The surface that the binder covered was formed by strands bearing exposed aromatic and other hydrophobic side chains, bordered by helices in which small nonpolar residues lay among glutamates. It belonged to holo-[acyl-carrier-protein] synthase from Heliobacteriaceae, and the binder was a nanobody (VHH). No binding was measured, and every structure and outcome described here was a computed prediction.

The target sequence was: MDSMAVGCDIVEISRIREAAQRHPRFLRRVFSPAEIAECESRPNPWQSFAARFAAKEAVIKALPAGCSPALTEMEVLRDPAGKPQLFFTGAAAGLVEKSGWNGWSVSLSHDRDHAIATVIAWRTKREEAMRCDL

The starting nanobody was: QVQLQESGGGLVQAGGSLRLSCAASGSTSSIFGMGWYRQAPGKQRELVAHSYGEDYIAYADSVKGRFTISRDNAKNTVYLQMNSLKPEDTAVYYCNARALVRYPILKDYWGQGTQVTVSS

Predicted structure:
């Protein structure tokens, strides 16, 4: 493991709910269809949306300056055990593939009012500089 | 590489049924999820039904209760049973496969599409 990057973000759950209520296309601009389907299946979907929004912001903070993947191309989905996992699609997948960052981990949490996400990325190979070559 | 082949489209009267099939070939062990999108003339491609991973099945609101997605993992095939068809369901239906190339990278693969036409 030659280097690590970390990103963290906290967001008010009500901010996400209110943005979606005011802007009919907000959810589709931020979240993938898979994420929307998963979040809407939950008893309290706004906690789930807010946590995933925080995760996307955390990914951006972990990436080098000038890397800004589309929000819908960073997907947070639960595995069969119910654990959130981070995936990259589209142009974001290309960026990650070229970067040499081969390890990623995400953790989500929330209380009544806020959601938080932490993202860790790491390399396990020799010095290939992280780049944004979109 | 994943290749997708759709079948089962066609012309049907309103209220009728069709069953779409999509068989995957190539690097099929990497497939994470399979499903269906559709695109009507002048509209954007939209989700119809998708089995994202093994635990997440999503349906568009407009098709819930009428359409059923199913998978045969042994054949790497996804099916869409479409019942109570309406003229509004007229579209080109595209098979989608999501393949886990290497964690955390997902890639989308698309079929060529199959036309479904529902006459009134």
């Amino acid at each position: 493991m030659d280097s690590m990057a970390v990103g963290c973000d906290i967001v008010e759950i009500s901010r996400i709910r209110e943005a979606a209520q005011r802007h009919p296309r907000f959810l589709r601009r931020v979240f993938s269809p898979a994420e929307i389907a998963e979040c809407e299946s939950r008893p309290n979907p706004w906690q789930s949306f807010a946590a995933r929004f925080a995760a996307k912001e955390a990914v951006i903070k972990a990436l080098p300056a000038g890397c800004s993947p589309a929000l819908t191309e960073m997907e947070v989905l639960r595995d069969p055990a119910g654990k959130p996992q981070l995936f990259f699609t589209g142009a974001a997948a290309g960026l990650v593939e070229k970067s040499g960052w081969n390890g990623w981990s995400v953790s989500l949490s929330h209380d009544r009012d806020h959601a938080i996400a932490t993202v860790i990325a790491w390399r396990t190979k020799r010095e290939e500089a992280m780049r944004c070559d979109l | 590489q994943v290749q997708l082949q759709e079948s089962g489209g066609g012309l049907v009267q309103a209220g009728g049924s069709l069953r779409l099939s999509c068989a995957a070939s190539g690097s099929t062990s990497s497939i994470f999820g399979m499903g269906w999108y559709r695109q009507a003339p002048g509209k954007q491609r939209e989700l119809v039904a998708h089995s994202y991973g093994e635990d997440y099945i999503a349906y568009a609101d407009s098709v819930k209760g009428r359409f059923t997605i199913s998978r045969d993992n042994a054949k790497n095939t996804v099916y869409l049973q479409m019942n109570s068809l309406k003229p509004e369901d007229t579209a080109v239906y595209y098979c989608n496969a999501r393949a886990l190339v290497r964690y955390p990278i997902l890639k989308d693969y698309w079929g060529q599409g199959t036309q479904v036409t529902v006459s009134s």

Residues were numbered sequentially along each chain, without an antibody numbering scheme. At the start, the binder's third antigen-binding loop (CDR3) made most of the contacts, running alongside the target strand from Gln85 to Phe88 and reaching the helix that carried Ala93, Val96 and Glu97. CDR2 met another target helix at Pro33, Ala34 and Glu38. Each step was made on the best design so far, termed the reference, and was compared with it.

The first step, p.Val101Ile, enlarged a CDR3 residue that had no lasting contact with the target. By the score, the variant was level with the starting design, which remained the reference. Isoleucine found no steady partner either, so its extra carbon probably had nothing to cover.

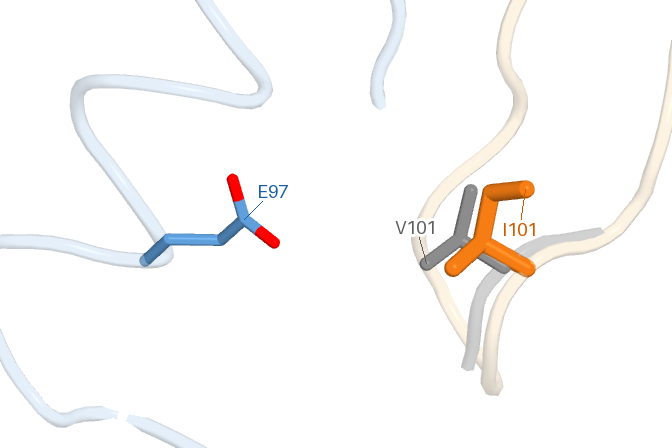
The change p.Val101Ile with target Glu97, showing the old side chain in gray, the new one in orange and the target in blue. In every panel, a dashed line is a polar contact in that particular model; only those that persist from model to model count as bonds in the text.

In CDR2, p.Tyr52Phe removed the hydroxyl from a ring that rested against target Pro33 and Ala34. This variant was superior by the score and became the reference. Phenylalanine lay against the same residues. Neither proline nor alanine offers a side-chain hydrogen bond, so a wholly nonpolar ring may have suited the patch better, sparing the cost of drawing a hydroxyl away from water.

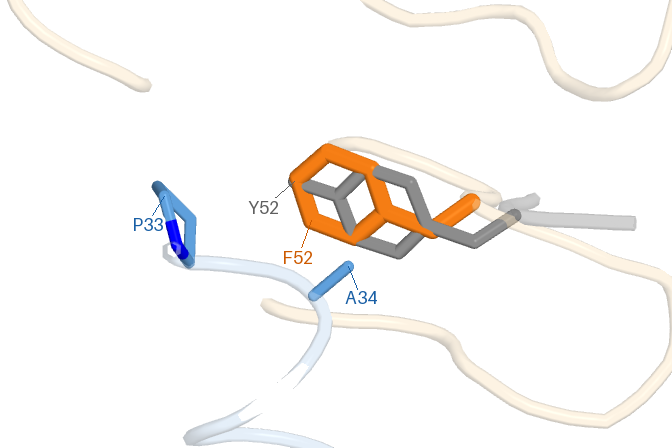
The change p.Tyr52Phe beside target Pro33 and Ala34.

The next change, p.Leu106Asn, replaced a CDR3 leucine that lay against target Phe87 and Thr89 and shared a main-chain hydrogen bond with target Phe88. The result was far inferior by the score and was discarded. Asparagine still touched Phe87, but it bonded to the backbone of target Leu86, and the nanobody shifted. Binder Phe32 now reached target Asp79 and Pro80, and binder Leu47 took over from Phe52 on target Pro33. The salt bridge from binder Arg102 to target Glu97 disappeared, as did the hydrogen bond from binder Tyr103 to target Gln85. A polar amide was probably a poor substitute for the hydrocarbon that had helped seat the loop.

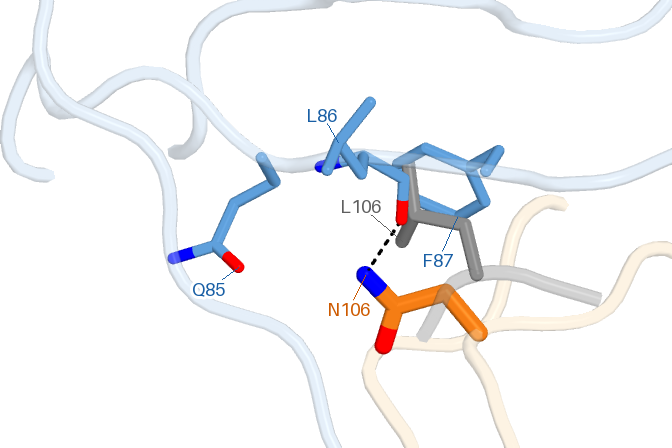
The change p.Leu106Asn with target Gln85, Leu86 and Phe87, the earlier binder overlaid on the variant.

One step combined p.Arg98Gly with p.Leu106Phe. In the reference, CDR3 Arg98 formed a salt bridge with target Glu75, while Leu106 ran along target Phe87 to Thr89. The pair was greatly inferior by the score and was not kept. The variant could not be placed reliably on the target, so no new contacts could be read. Loss of the charge pair, the bulk of the new ring, or both could have been responsible.

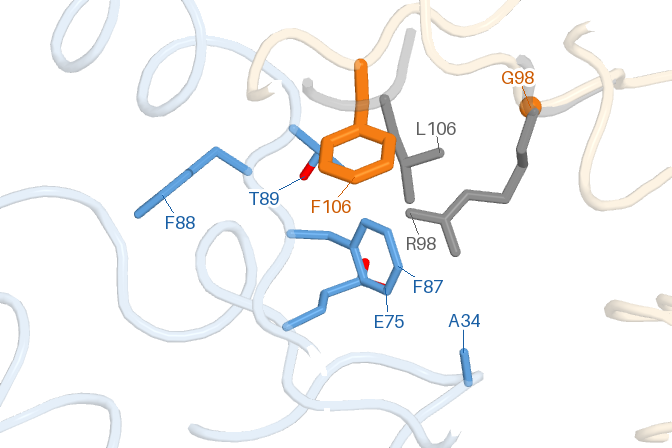
The changes p.Arg98Gly and p.Leu106Phe, overlaid on the reference complex near target Glu75, Phe87 and Thr89.

With p.Lys107Arg, one basic residue replaced another at a CDR3 position that had no consistent target partner. The score hardly distinguished the two designs, and lysine was retained. Arginine only grazed target Glu97, apparently too lightly for the opposite charges to add anything.

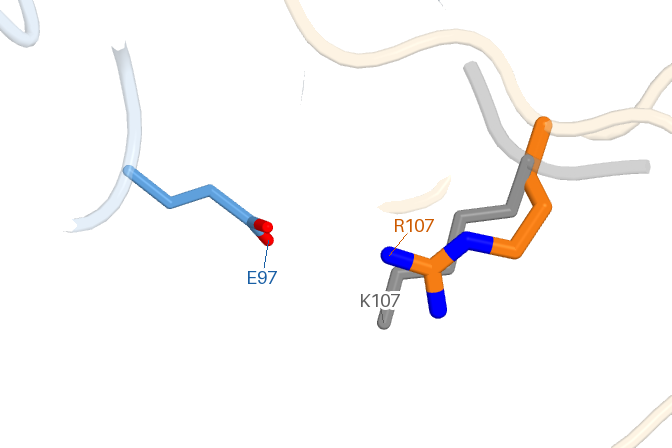
The change p.Lys107Arg near target Glu97.

The change p.Tyr103Met removed a CDR3 ring that leaned on target Phe87, at a residue that also hydrogen-bonded to target Gln85 and the backbone of Leu86. The variant was comparable by the score, so the reference stood. Methionine kept the Phe87 contact without either hydrogen bond, and binder Ile105 lost its contact with target Glu97. This suggested that nonpolar cover for Phe87 mattered more here than the polar bonds, whose partners can often be satisfied by water instead.

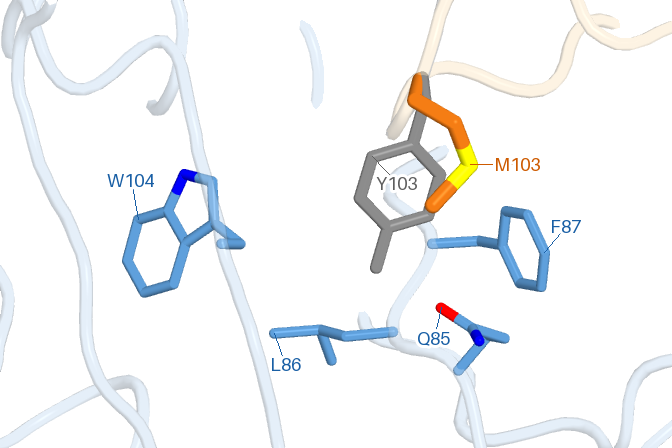
The change p.Tyr103Met among target Gln85, Leu86, Phe87 and Trp104.

Back in CDR2, p.Tyr56His altered a residue that, in this reference, lay against target Glu38 and hydrogen-bonded both to it and to the backbone of target Arg78. Histidine was neither superior nor inferior by the score and was not adopted. It stayed against Glu38 but made neither bond, which implied that those bonds had brought little net benefit.

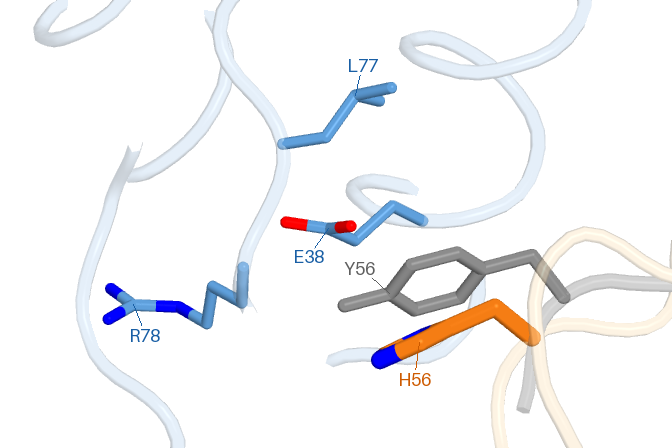
The change p.Tyr56His with target Glu38, Leu77 and Arg78.

The following step, p.Ile105Leu, moved the branch point of a CDR3 side chain that sat on target Ala93 and Glu97. The designs were about equal by the score, and isoleucine stayed. Leucine touched both residues and also target Val96. This face of the helix seemed to accept either shape of aliphatic side chain.

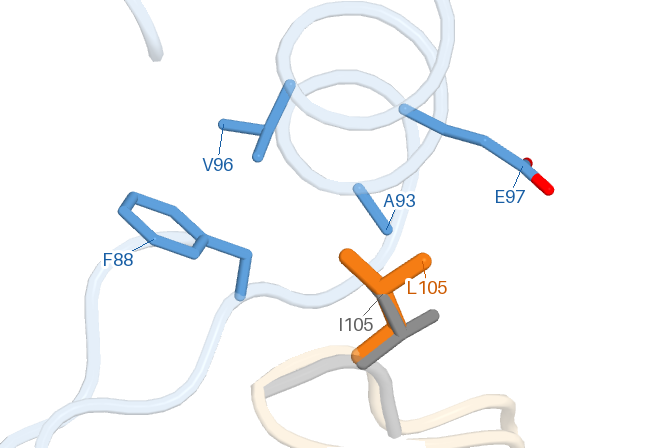
The change p.Ile105Leu beside target Phe88, Ala93, Val96 and Glu97.

The changes p.Pro104Gly and p.Leu106Arg were then made together. Binder Pro104 nestled against target Phe88 and Trp104, binder Leu106 covered target Phe87 and Thr89, and each formed a main-chain hydrogen bond with Phe88. By the score the variant was far inferior, and it was set aside. No dependable bound arrangement emerged. Glycine may have loosened a loop that proline had stiffened, and arginine brought charge to a largely nonpolar site, but their effects could not be separated.

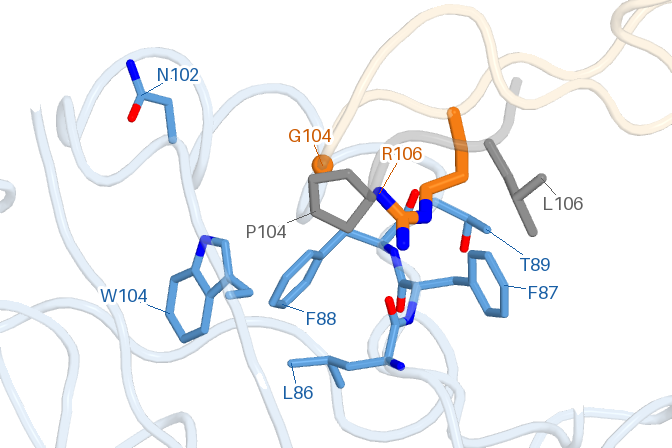
The changes p.Pro104Gly and p.Leu106Arg, overlaid on the reference complex near target Phe87, Phe88, Thr89 and Trp104.

A single change, p.Leu106Thr, shortened the binder side chain that spanned target Phe87 and Thr89. It proved inferior by the score, leaving leucine in place. Threonine preserved the Phe87 contact and the main-chain bond to target Phe88, and added a further bond to that backbone, but it no longer lay against Thr89. Binder Leu47 again replaced Phe52 on target Pro33. The added hydrogen bond apparently did not repay the lost hydrophobic surface.

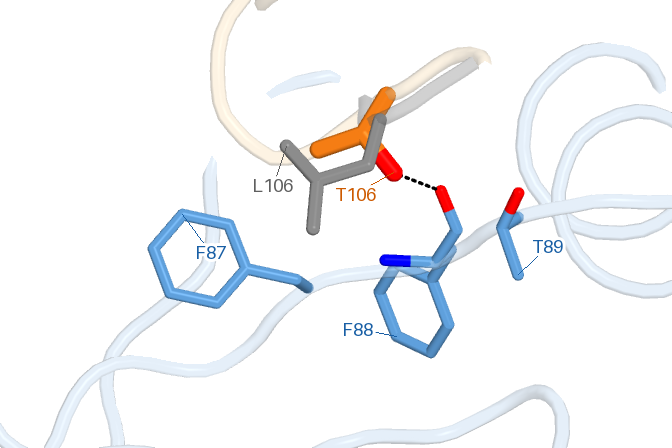
The change p.Leu106Thr along target Phe87, Phe88 and Thr89.

In p.Arg98Trp, a large neutral ring replaced the binder arginine paired with target Glu75. The variant was inferior by a wide margin on the score and was dropped. Its position on the target was too uncertain for contacts to be assigned. The step showed that position 98 was sensitive in its own right, probably because of the salt bridge, although crowding by tryptophan could also have contributed.

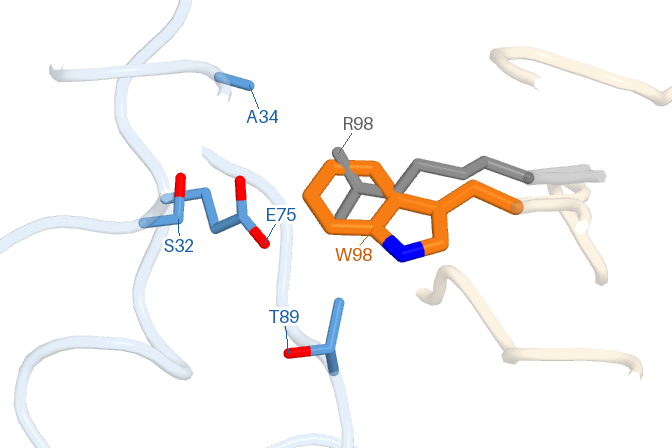
The change p.Arg98Trp with target Ser32, Ala34, Glu75 and Thr89.

Next, p.Tyr56Val put a small branched residue in place of the CDR2 tyrosine that engaged target Glu38 and the backbone of Arg78. The design was superior by the score and was carried forward as the reference. Valine gave up the hydrogen bonds and settled against target Ala37 as well as Glu38. Histidine had shed the same bonds without any gain, so the likely advantage was compact nonpolar contact with Ala37.

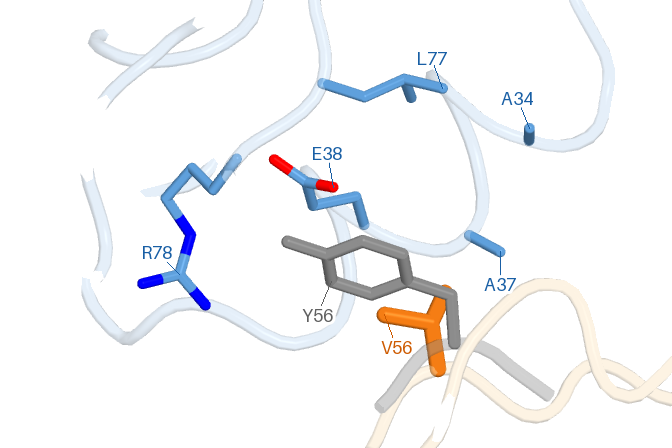
The change p.Tyr56Val near target Ala37, Glu38 and Arg78.

Another paired step, p.Arg98Tyr with p.Leu106Tyr, replaced both the binder's partner for target Glu75 and its leucine on target Phe87 and Thr89. The outcome was much inferior by the score, and the reference was unchanged. The prediction gave no trustworthy placement for this variant. Tyrosine could supply neither the charge of arginine nor the shape of leucine, though the share of each change remained unknown.

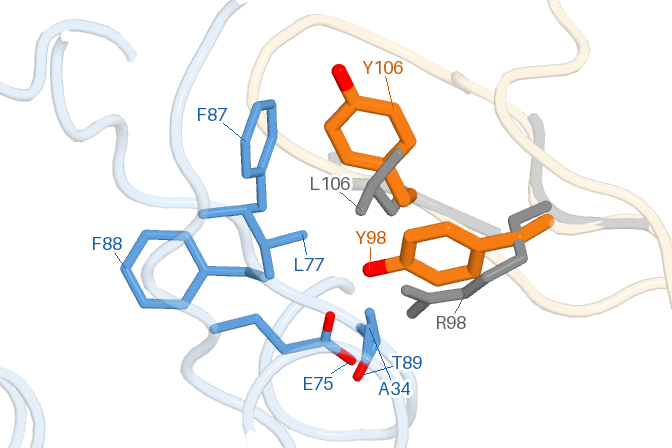
The changes p.Arg98Tyr and p.Leu106Tyr, overlaid on the reference complex near target Glu75, Leu77, Phe87 and Thr89.

The change p.Phe52Leu removed the CDR2 ring that by now covered target Pro33, Ala34 and Ala37. Leucine was far inferior by the score, so phenylalanine was kept. The new side chain made only glancing contact with target Ala34, Glu38 and Leu77. Hydrophobicity alone thus seemed insufficient, and the small residues of this helix probably needed a broad, flat ring to cover them.

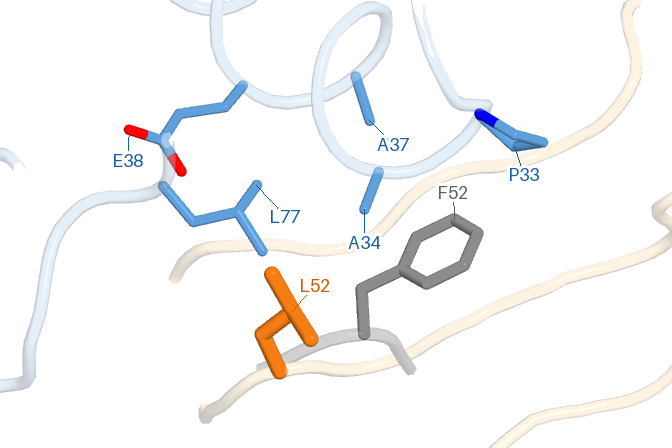
The change p.Phe52Leu with target Pro33, Ala34, Ala37, Glu38 and Leu77.

The change p.Leu106Phe was then made alone, again replacing the binder leucine that lay along target Phe87 to Thr89. It was greatly inferior by the score and was not retained. Yet phenylalanine kept the same partners, including the main-chain bond to target Phe88. Elsewhere, binder Leu47 gained target Pro33, binder Asp108 hydrogen-bonded to target Thr89, and binder Phe52 lost target Ala37. The local contacts did not explain so large a loss, although the bulkier ring may have altered how the nanobody sat.

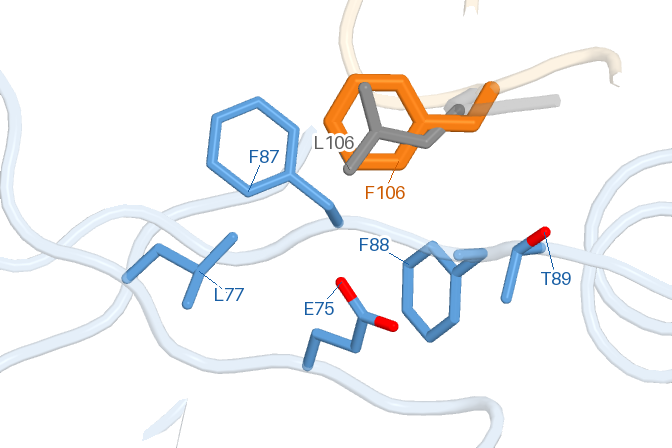
The change p.Leu106Phe among target Glu75, Leu77, Phe87, Phe88 and Thr89.

A further step joined p.Phe32Thr in CDR1 to p.Leu100Ile in CDR3. In the reference, Phe32 only brushed target Leu77 and Phe87, whereas Leu100 rested on Phe87. Together the changes were superior by the score, and both entered the reference. Threonine had no persistent contact, isoleucine remained on Phe87, and binder Tyr103 lost its hydrogen bond to target Gln85. The contacts offered no clear explanation. Removing an underused ring or reshaping the cover on Phe87 might have helped, but neither change was tested alone.

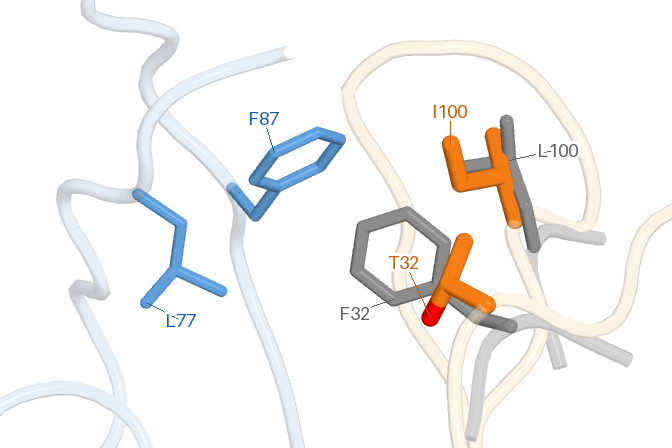
The changes p.Phe32Thr and p.Leu100Ile beside target Leu77 and Phe87.

With p.Leu106Lys, a long charged side chain replaced the binder leucine on target Phe87 and Thr89. By the score this variant was inferior, and it was not taken forward. Lysine maintained both contacts and the main-chain bond to target Phe88, while binder Arg102 regained a salt bridge to target Glu97 that this reference lacked. The hydrocarbon stem of lysine probably imitated leucine in part, but with more flexibility and a charge that prefers water.

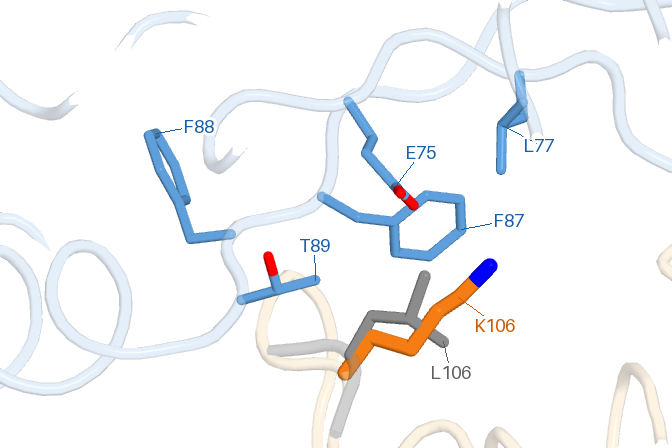
The change p.Leu106Lys near target Glu75, Phe87, Phe88 and Thr89.

The change p.Ile105Leu was repeated on the updated reference, where the isoleucine still touched target Ala93 and Glu97. It was again on a par by the score, and isoleucine was retained. Leucine had the same partners, and the bridge from binder Arg102 to target Glu97 reappeared without evident benefit, suggesting that this charge pair counted for little.

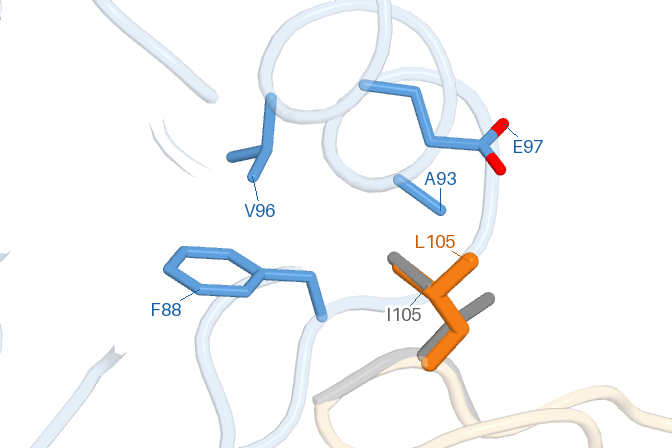
The change p.Ile105Leu on the updated reference, with target Phe88, Ala93, Val96 and Glu97.

The best design overall carried p.Phe32Thr, p.Tyr52Phe, p.Tyr56Val and p.Leu100Ile. It was far superior to the starting nanobody by the score, and its interface was predicted with confidence.

Its sequence was: QVQLQESGGGLVQAGGSLRLSCAASGSTSSITGMGWYRQAPGKQRELVAHSFGEDVIAYADSVKGRFTISRDNAKNTVYLQMNSLKPEDTAVYYCNARAIVRYPILKDYWGQGTQVTVSS

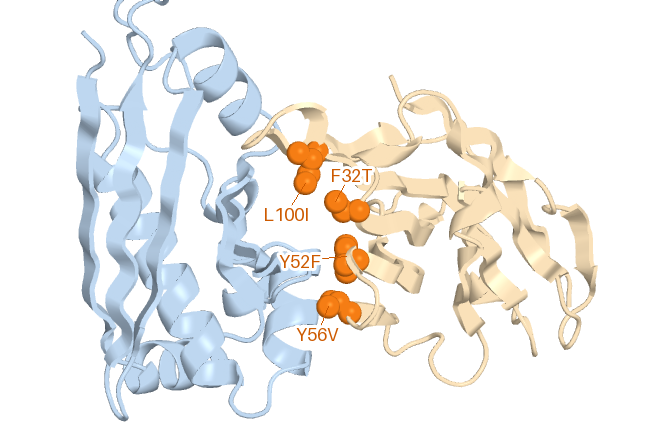
The whole final complex, with the target in pale blue, the binder in pale orange and the side chains that differed from the start as orange spheres.

Taken together, the predictions favored a binder whose CDR3 paired with the backbone of target Phe88 through Pro104 and Leu106, with Arg98 answering the charge of target Glu75. Position 106 called for a medium-sized aliphatic side chain, since polar, charged and aromatic replacements were all inferior. Every variant lacking Arg98 fared very poorly, as did the one lacking Pro104, although the proline was never changed alone. Target Phe87 was further covered by binder Ile100 and Tyr103, with methionine tolerated at 103, and either isoleucine or leucine served at 105. Against the target helix from Pro33 to Glu38, the predictions favored a nonpolar aromatic ring at binder position 52 and a compact hydrophobic residue at 56. They gave no reward for conservative changes at binder positions 101 and 107, and they weighed against removing the ring at 52 or trading the nonpolar fit at 106 for extra hydrogen bonds.